Side-chain choices in a minibinder for a bacterial DNA repair methyltransferase

The starting design is a 79-residue minibinder that rests its N-terminal loop and its first and third helices against a bacterial methylated-DNA--protein-cysteine methyltransferase. Every structure and every effect on binding described here comes from computation, not experiment.

Target sequence: MFYFCKYQFENISLYLVATETHLINIQFTQPQKALLQTTELLSMATIQLDEYFQGKRTTFSLPFKLTGTPFQLAVWKELQNIPYGQTTSYKEIAQKINKPKAYRAVGMANNKNPLPIIIPCHRVIGSNGKLIGYAGGLKLKNYLLELEQSHTNF

Starting design: QPPTVFSDETNELMAELLVALRRFKREGREEDAERAVRLAIHLYKERGVPERDVRELIRVVLPPEKYEEIARRVERAEQ

Computed backbone of the complex, before any changes:
Amino acid sequence: MFYFCKYQFENISLYLVATETHLINIQFTQPQKALLQTTELLSMATIQLDEYFQGKRTTFSLPFKLTGTPFQLAVWKELQNIPYGQTTSYKEIAQKINKPKAYRAVGMANNKNPLPIIIPCHRVIGSNGKLIGYAGGLKLKNYLLELEQSHTNF
Amino acid sequence: QPPTVFSDETNELMAELLVALRRFKREGREEDAERAVRLAIHLYKERGVPERDVRELIRVVLPPEKYEEIARRVERAEQ
């Protein structure tokens, strides 16, 4: 059974989707096959997101389950190593997963990240510093980067 | 700073904690509360999950006083 709740912080709206035990997806449109019901896990996710957007949290303690191709999973796992307030490039991710020429495909996998914010796909940018894409739009990506940079030195 | 998320094994242990808490909420069995507290302690002592986060998760279902009571029992049993 999938459950969802709507999360709101200022002008940012998200839908959090979970089983009773694992966070499955954070998305920007209402899920079609999930019950609108807050669970213990979704309640905790809401609390941690509030702390993150207030600049008080740099990591998340939320169980999740990722589903994807082996390539997607490799990319998403490598994203988890990018520290709060820092960025890396699509090329660097491609090198770290031992597919150094696949940076365009890394960009596509990064854009398909099912758990944005929690798995920090917003921290991957172009080698020239350009923001190339983001599932939630480039304004949100820039907001997240600025939020993190303004709180890095506590 | 630790990574943003944790390993597959840590995810599984967090899921087991949620199962124990849900069972306690439905059935009120002391064994489920004790399992939840033992899992919480293991998570923050051995798996790198911040103690504050496991306590916040448990507090959704289990009062802080009961958590502390069970945690003291678990600590005594380890000595």

In the binder's loop, Thr4 hydrogen bonds to target Phe60, Gln80 and Arg123, while Phe6 lies along target Ser61 to Pro63. From helix 1, Asn11 and Met14 meet target Pro63, and Ala15 and Leu18 meet target Thr21. From helix 3, Asp53 forms a salt bridge with target Arg57, and Leu57 leans on target Met44. Each mutant is built on, and compared with, the current lead, which at first is this design. All mutations are in the binder.

Mutant 1. V5R/V60I changes Val5, which touches target Phe64, Gln80 and Ile118, and Val60 in helix 3, which touches target Glu40. The model suggests that affinity is higher than before, and this becomes the current lead. Arg5 lies against target Gln80 and the like-charged Lys77, while Ile60 extends to target Met44. The added nonpolar contact is a plausible source of the gain, although neither mutation is tested alone.

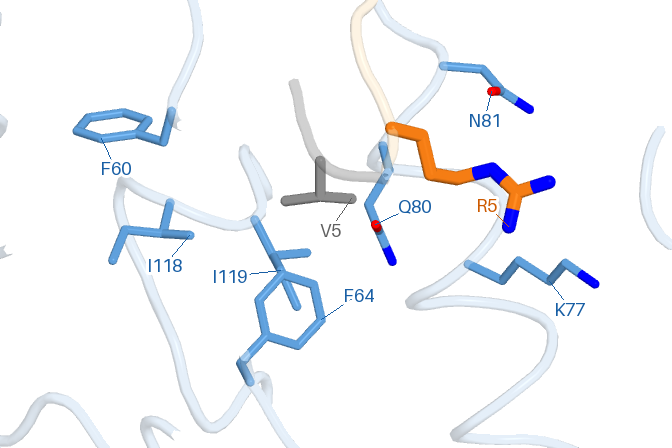
V5R, with the old side chain in gray, the new one in orange, and target residues including Phe64, Lys77, Gln80 and Ile118 in blue. Only one of the repeated predictions is pictured each time, with dashes for its possible hydrogen bonds; the text counts only contacts that most of the models share.

Mutant 2. R5Y/A15H replaces Arg5, beside target Lys77 and Gln80, and Ala15, against target Thr21. The predicted verdict for binding is severe impairment. Tyr5 keeps the same neighbors and His15 hydrogen bonds to target Thr21, but binder Glu12 loses its hydrogen bond to target His22. A larger residue at position 15 may disturb the seating of helix 1.

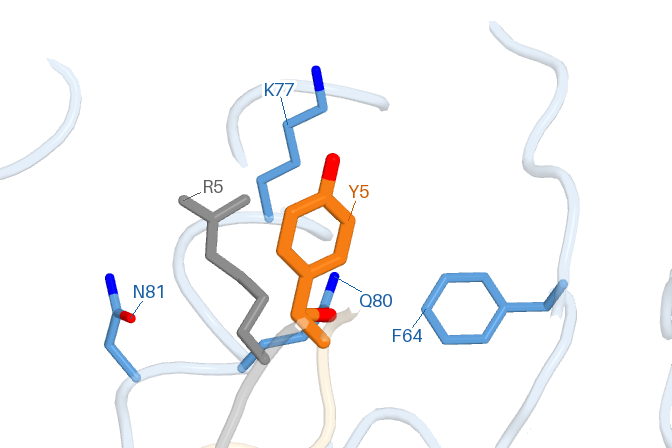
R5Y beside target Phe64, Lys77, Gln80 and Asn81.

Mutant 3. M14W/I60N alters Met14, which rests on target Pro63, and Ile60, which spans target Glu40 and Met44. Placed in the current lead, the pair shifts computed binding unfavorably. Trp14 adds contact with target Met44 and Ser61, but Asn60 finds no lasting partner. The broader ring probably fails to repay the packing lost at position 60.

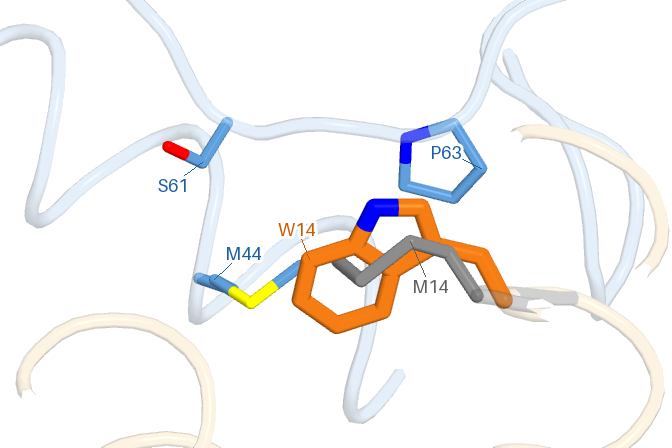
M14W with target Met44, Ser61 and Pro63.

Mutant 4. A15L/V49W enlarges Ala15, against target Thr21, and Val49, a loop residue that only grazes target Ser61. The combination is predicted to be strongly unfavorable for binding. The model cannot place this binder reliably, so no new contacts can be read. Crowding by either side chain is a possible cause.

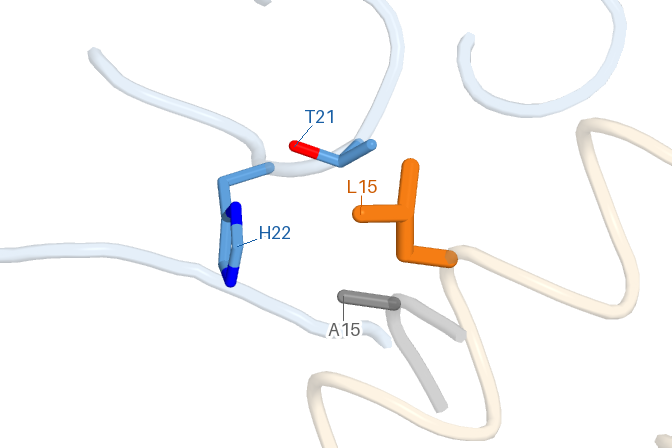
A15L near target Thr21 and His22.

Mutant 5. N11A/R22A/L57Y/V61M involves both contacting helices. Asn11 bonds to the backbone of target Phe64, Arg22 pairs with target Glu20, Leu57 meets target Met44, and Val61 brushes target Glu40. Modelled affinity ends up lower than before. Tyr57 bonds to the backbone of target Ser61 and Met61 settles against target Glu40, but the alanines give up the polar links of helix 1. Those losses may outweigh the gains, or tyrosine may fit poorly.

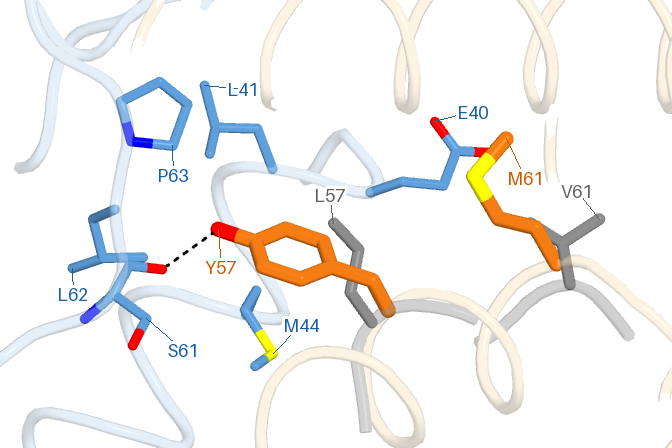
L57Y/V61M among target residues including Glu40, Met44 and Ser61.

Mutant 6. N11Q/E56K lengthens Asn11, which engages target Pro63 and Phe64, and reverses the charge of Glu56 in helix 3, close to target Glu51. The computed verdict is improvement, and both mutations enter the current lead. Gln11 preserves the backbone hydrogen bond, and Lys56 forms a salt bridge with target Glu51. Either the charge pairing or glutamine's longer reach could help in this setting.

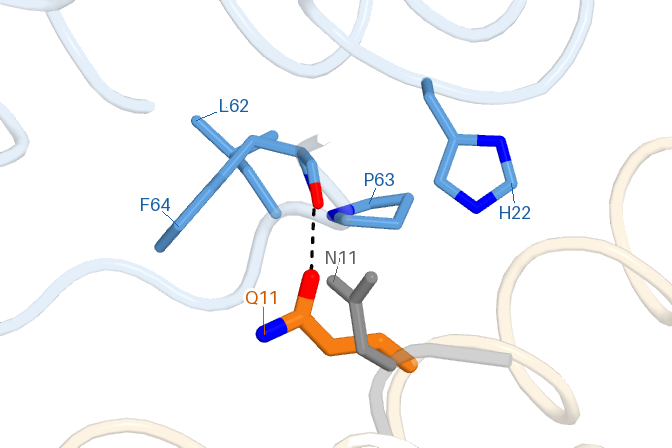
N11Q with target His22, Leu62, Pro63 and Phe64.

Mutant 7. R5V/Q11G shortens Arg5, now against target Gln80, and removes the Gln11 side chain that bonds to target Phe64. Together they leave predicted binding about where it was. Val5 touches target Phe64, while Gly11 makes only glancing contact with target His22 and Pro63. Either the hydrogen bond is dispensable here or valine's nonpolar contact offsets its loss. The current lead stands.

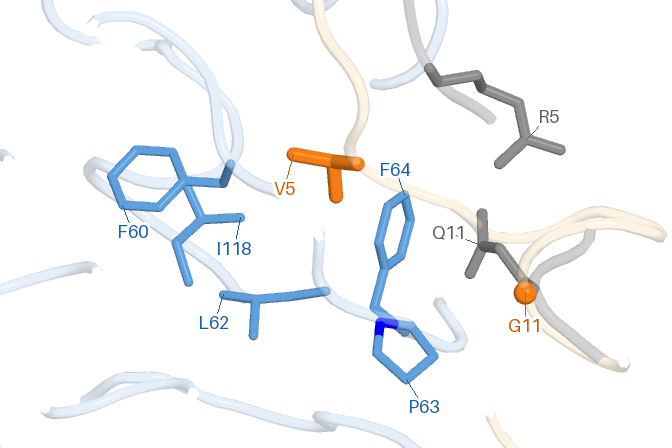
R5V/Q11G near target Pro63, Phe64 and Ile118, with the old binder superimposed on the new pose.

Mutant 8. R5S/L57I changes Arg5, on target Gln80, and Leu57, on target Met44. The pair is expected to be unfavorable for binding. Both new residues keep those partners, while binder Pro3 leaves target Pro83 and binder Gln11 gains packing against target Phe64. These modest changes do not clearly explain the decline.

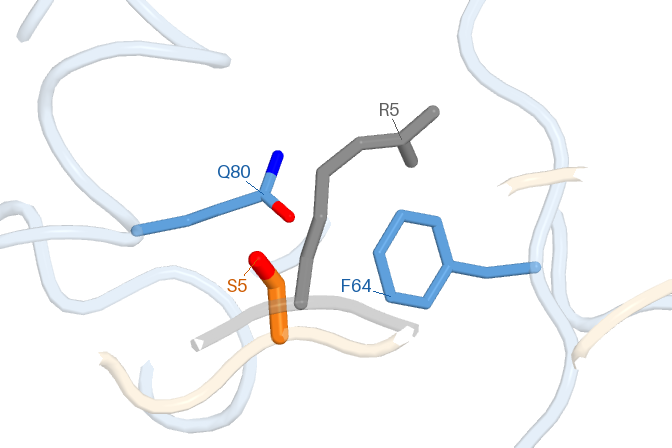
R5S beside target Phe64 and Gln80.

Mutant 9. L57W/I60V enlarges Leu57, on target Met44, and trims Ile60, which now covers target Glu40, Ser43 and Met44. The model suggests that affinity falls. Trp57 adds packing and a backbone hydrogen bond at target Ser61, but Val60 retains only target Glu40. As in mutant 3, a new aromatic contact apparently cannot make up for reduced coverage at position 60.

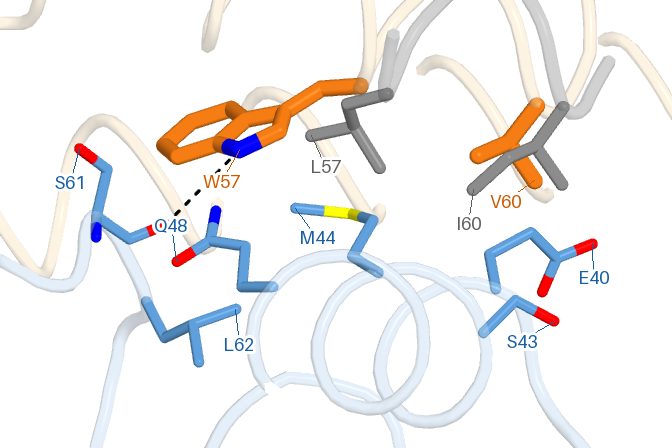
L57W/I60V with target Glu40, Ser43, Met44 and Ser61.

Mutant 10. M14I/L57V puts beta-branched residues in place of Met14, along target Ser61 to Pro63, and Leu57, on target Met44. The predicted verdict is essentially no change, and neither is kept. Ile14 touches only target Pro63, and Val57 still meets target Met44, although binder Ile60 no longer does. Both positions seem to accept a compact nonpolar residue that preserves the central contact.

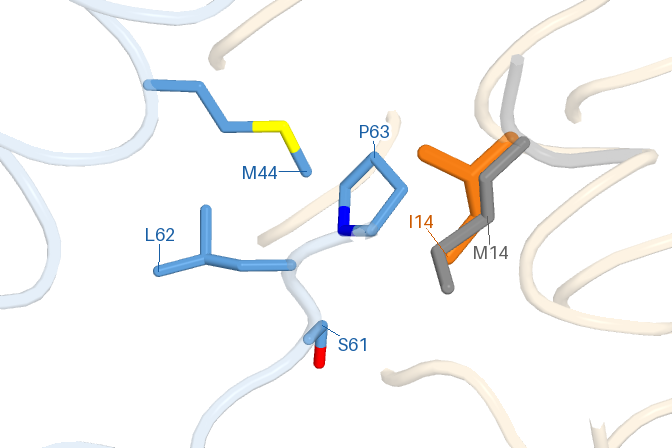
M14I with target Met44, Ser61, Leu62 and Pro63.

Mutant 11. R5V/L18I alters Arg5, on target Gln80, and Leu18, among target Thr21, Glu40 and Leu41. In the current lead, these mutations leave modelled binding much as it was, and they are not retained. Val5 stays with target Gln80, and Ile18 keeps only target Leu41. The other contacts of leucine may contribute little, unless valine compensates.

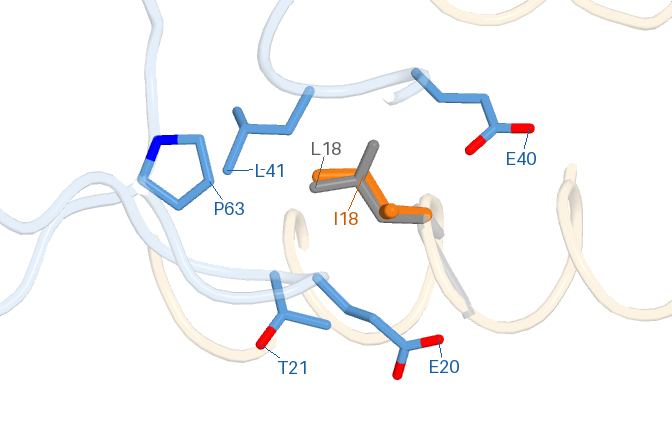
L18I near target Thr21, Glu40 and Leu41.

Mutant 12. E12L/K25R/D53E/K56E revises a set of charged residues. Glu12 hydrogen bonds to target His22, Lys25 pairs with target Glu40, Asp53 engages target Arg57 and Ser61, and Lys56 pairs with target Glu51. The set is computed to be highly unfavorable for binding, and no dependable arrangement of the complex emerges. Earlier leads tolerate Glu56, so suspicion falls on the other mutations or on disturbing so many polar links together.

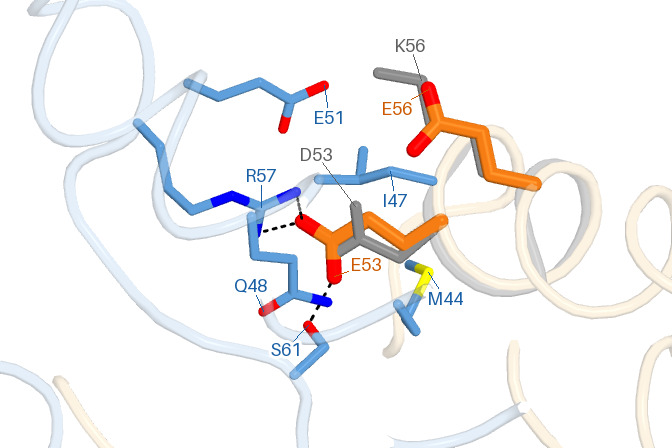
D53E/K56E near target Glu51, Arg57 and Ser61.

Mutant 13. P2A/F6Y/Q11N/K56A changes Pro2, which has no stable partner, Phe6 on target Ser61, Gln11 at target Pro63 and Phe64, and Lys56 opposite target Glu51. The model puts affinity lower than before. Tyr6 bonds to the backbone of target Leu62, Asn11 keeps the contacts of glutamine, and neither alanine engages the target. The lost salt bridge, the shorter amide or the withdrawal of binder Ile60 from target Ser43 could each contribute.

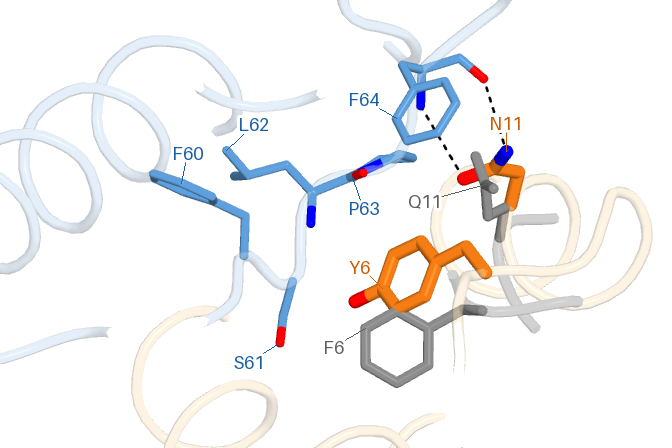
F6Y/Q11N along target Phe60 to Phe64.

Mutant 14. R22H/L57T replaces Arg22, salt-bridged to target Glu20, and Leu57, on target Met44. The expected verdict is no appreciable change, so the current lead remains. His22 hydrogen bonds to target Glu40 instead, and Thr57 still touches target Met44. One polar link may substitute for another, while threonine's methyl group probably supplies enough packing.

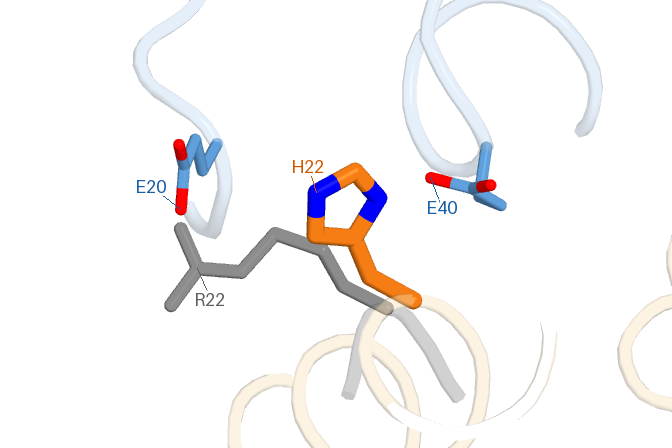
R22H with target Glu20 and Glu40.

Mutant 15. R5V/D8E/I41V/K56E changes Arg5, on target Gln80, and Lys56, paired with target Glu51, along with Asp8 in helix 1 and Ile41 in helix 2, which lack steady target contacts. The set shifts predicted binding favorably and becomes the current lead. Val5 nestles among target Phe64, Gln80 and Ile118, and binder Pro3 and Thr4 gain backbone hydrogen bonds to target Thr59 and Phe60. Glu56 lies against target Met44 and Ile47, while Glu8 and Val41 remain unengaged. A better-seated loop may explain the gain, but R5V gives no net benefit in mutants 7 and 11 and cannot take sole credit.

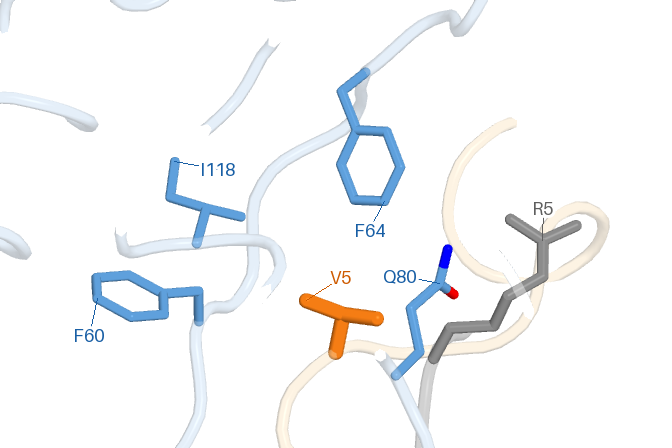
R5V among target Phe60, Phe64, Gln80 and Ile118.

Mutant 16. F6I/E56W exchanges Phe6, now along target Thr59 to Ser61, and Glu56, on target Met44 and Ile47. The pair is roughly neutral for modelled binding and is not adopted. Ile6 touches target Ser61 and pairs its backbone with that of target Phe60, while Trp56 inherits the partners of glutamate. Extra hydrophobic bulk at position 56 seems to offer little, unless it masks a cost at position 6.

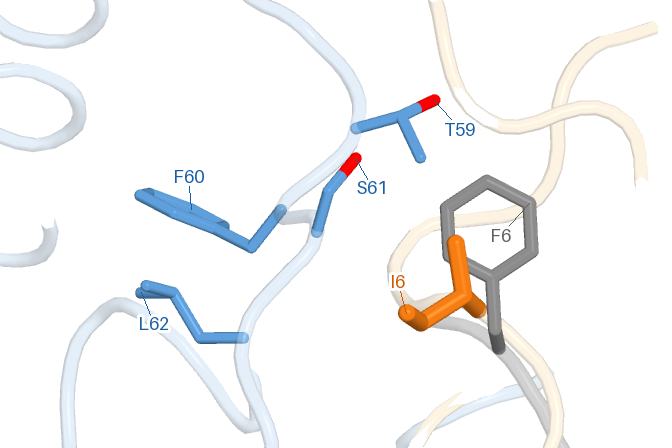
F6I along target Thr59 to Leu62.

Mutant 17. F6V/Q11G/V19R/I60H alters Phe6 along target Thr59 to Ser61, Gln11 at target Pro63 and Phe64, Val19 at the edge of target Thr21, and Ile60 across target Glu40, Ser43, Met44 and Ile47. The model suggests weaker affinity. Val6 keeps only target Ser61, the other new residues merely skim the surface, and binder Thr4 loses its bond to target Arg123. Thinner packing across the interface is the likely reason.

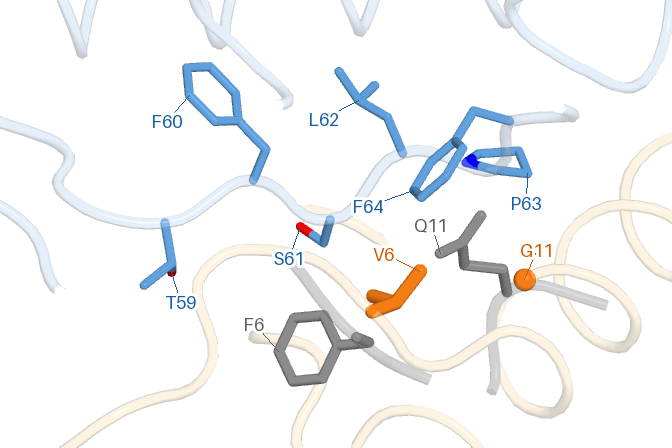
F6V/Q11G along target Thr59 to Phe64.

Mutant 18. E8D/Q11F/E12K/L18F reworks helix 1, where Glu8 is unengaged, Gln11 bonds to target Phe64, Glu12 bonds to target His22, and Leu18 now sits loosely near target Thr21 and Leu41. The computed verdict is heavy impairment. Phe11 covers target Leu62 to Phe64, and Phe18 meets target Glu40, Leu41, Met44 and Pro63. However, the hydrogen bonds from positions 11 and 12 vanish, as do the loop's backbone bonds to target Thr59 and Phe60. The rings may gain their packing by displacing the binder.

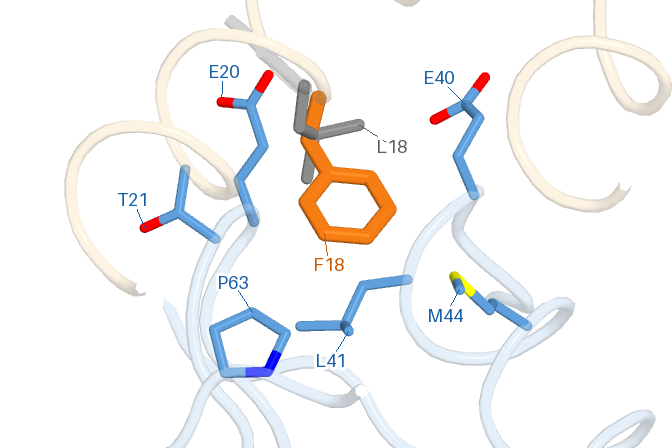
L18F among target Glu40, Leu41, Met44 and Pro63.

Mutant 19. F6Q/E8Q/A15Q/E56F replaces Phe6 along target Thr59 to Ser61, the unengaged Glu8, Ala15 now on target Pro63, and Glu56 on target Met44 and Ile47. The set shifts predicted binding sharply for the worse. Gln6 scarcely reaches the target, Gln8 stays free, Gln15 adds target Thr21, and Phe56 adds target Ser43. Binder Glu12 loses target His22, as in mutant 2, which again suggests crowding at position 15, though lost packing at position 6 may also matter.

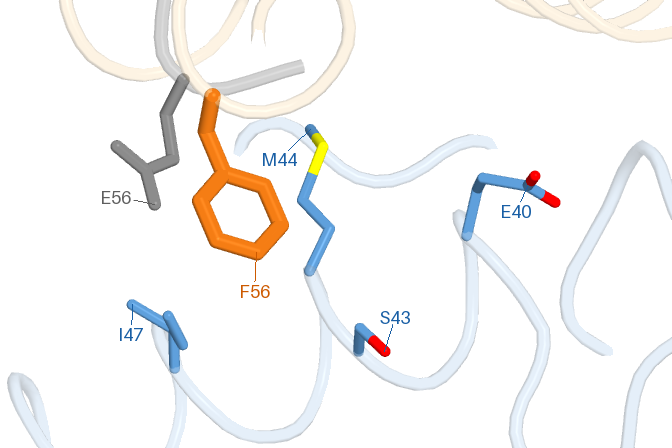
E56F with target Glu40, Ser43, Met44 and Ile47.

The best design overall is mutant 15, which is predicted to bind far better than the starting design. Because positions 5 and 56 return to their initial residues, its net mutations are D8E/N11Q/I41V/V60I.

Final design: QPPTVFSEETQELMAELLVALRRFKREGREEDAERAVRLAVHLYKERGVPERDVRELIRIVLPPEKYEEIARRVERAEQ

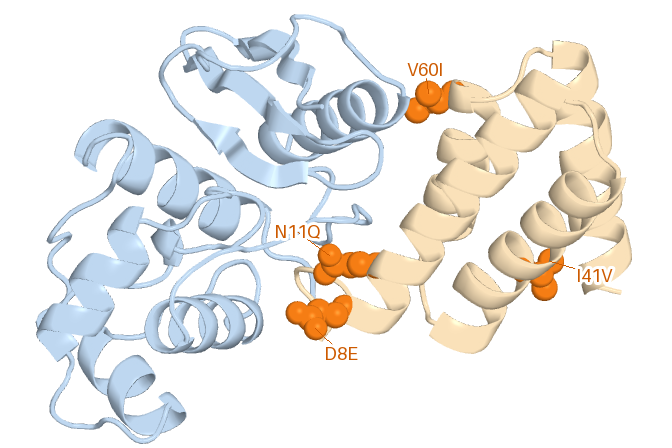
The final complex, with the target in pale blue, the binder in pale orange, and side chains that differ from the start as orange spheres.

Every mutant combines mutations, so the preferences of single positions remain inferences. In the binder's loop, the predictions favor backbone hydrogen bonds to target Thr59 and Phe60, with Thr4 reaching target Arg123. Valine at position 5 suits target Phe64 and Ile118, although arginine is also accommodated, and position 6 does best with phenylalanine or isoleucine.

On helix 1, the predictions favor Gln11 at the backbone of target Phe64, Glu12 facing target His22, aliphatic or methionine side chains at positions 14 and 18, and a small Ala15. On helix 3, they favor Ile60 across target Glu40 to Ile47, a modest side chain at position 57 against target Met44, and keeping Asp53 beside target Arg57 and Ser61. Position 56 accepts either charge.

The changes to avoid are those that recur with poorer predicted binding: enlarging Ala15, putting a smaller or polar residue at position 60, and introducing aromatic rings at positions 11, 14, 18 or 57. For this target, the predictions favor close-fitting side chains and preserved hydrogen bonds over added bulk.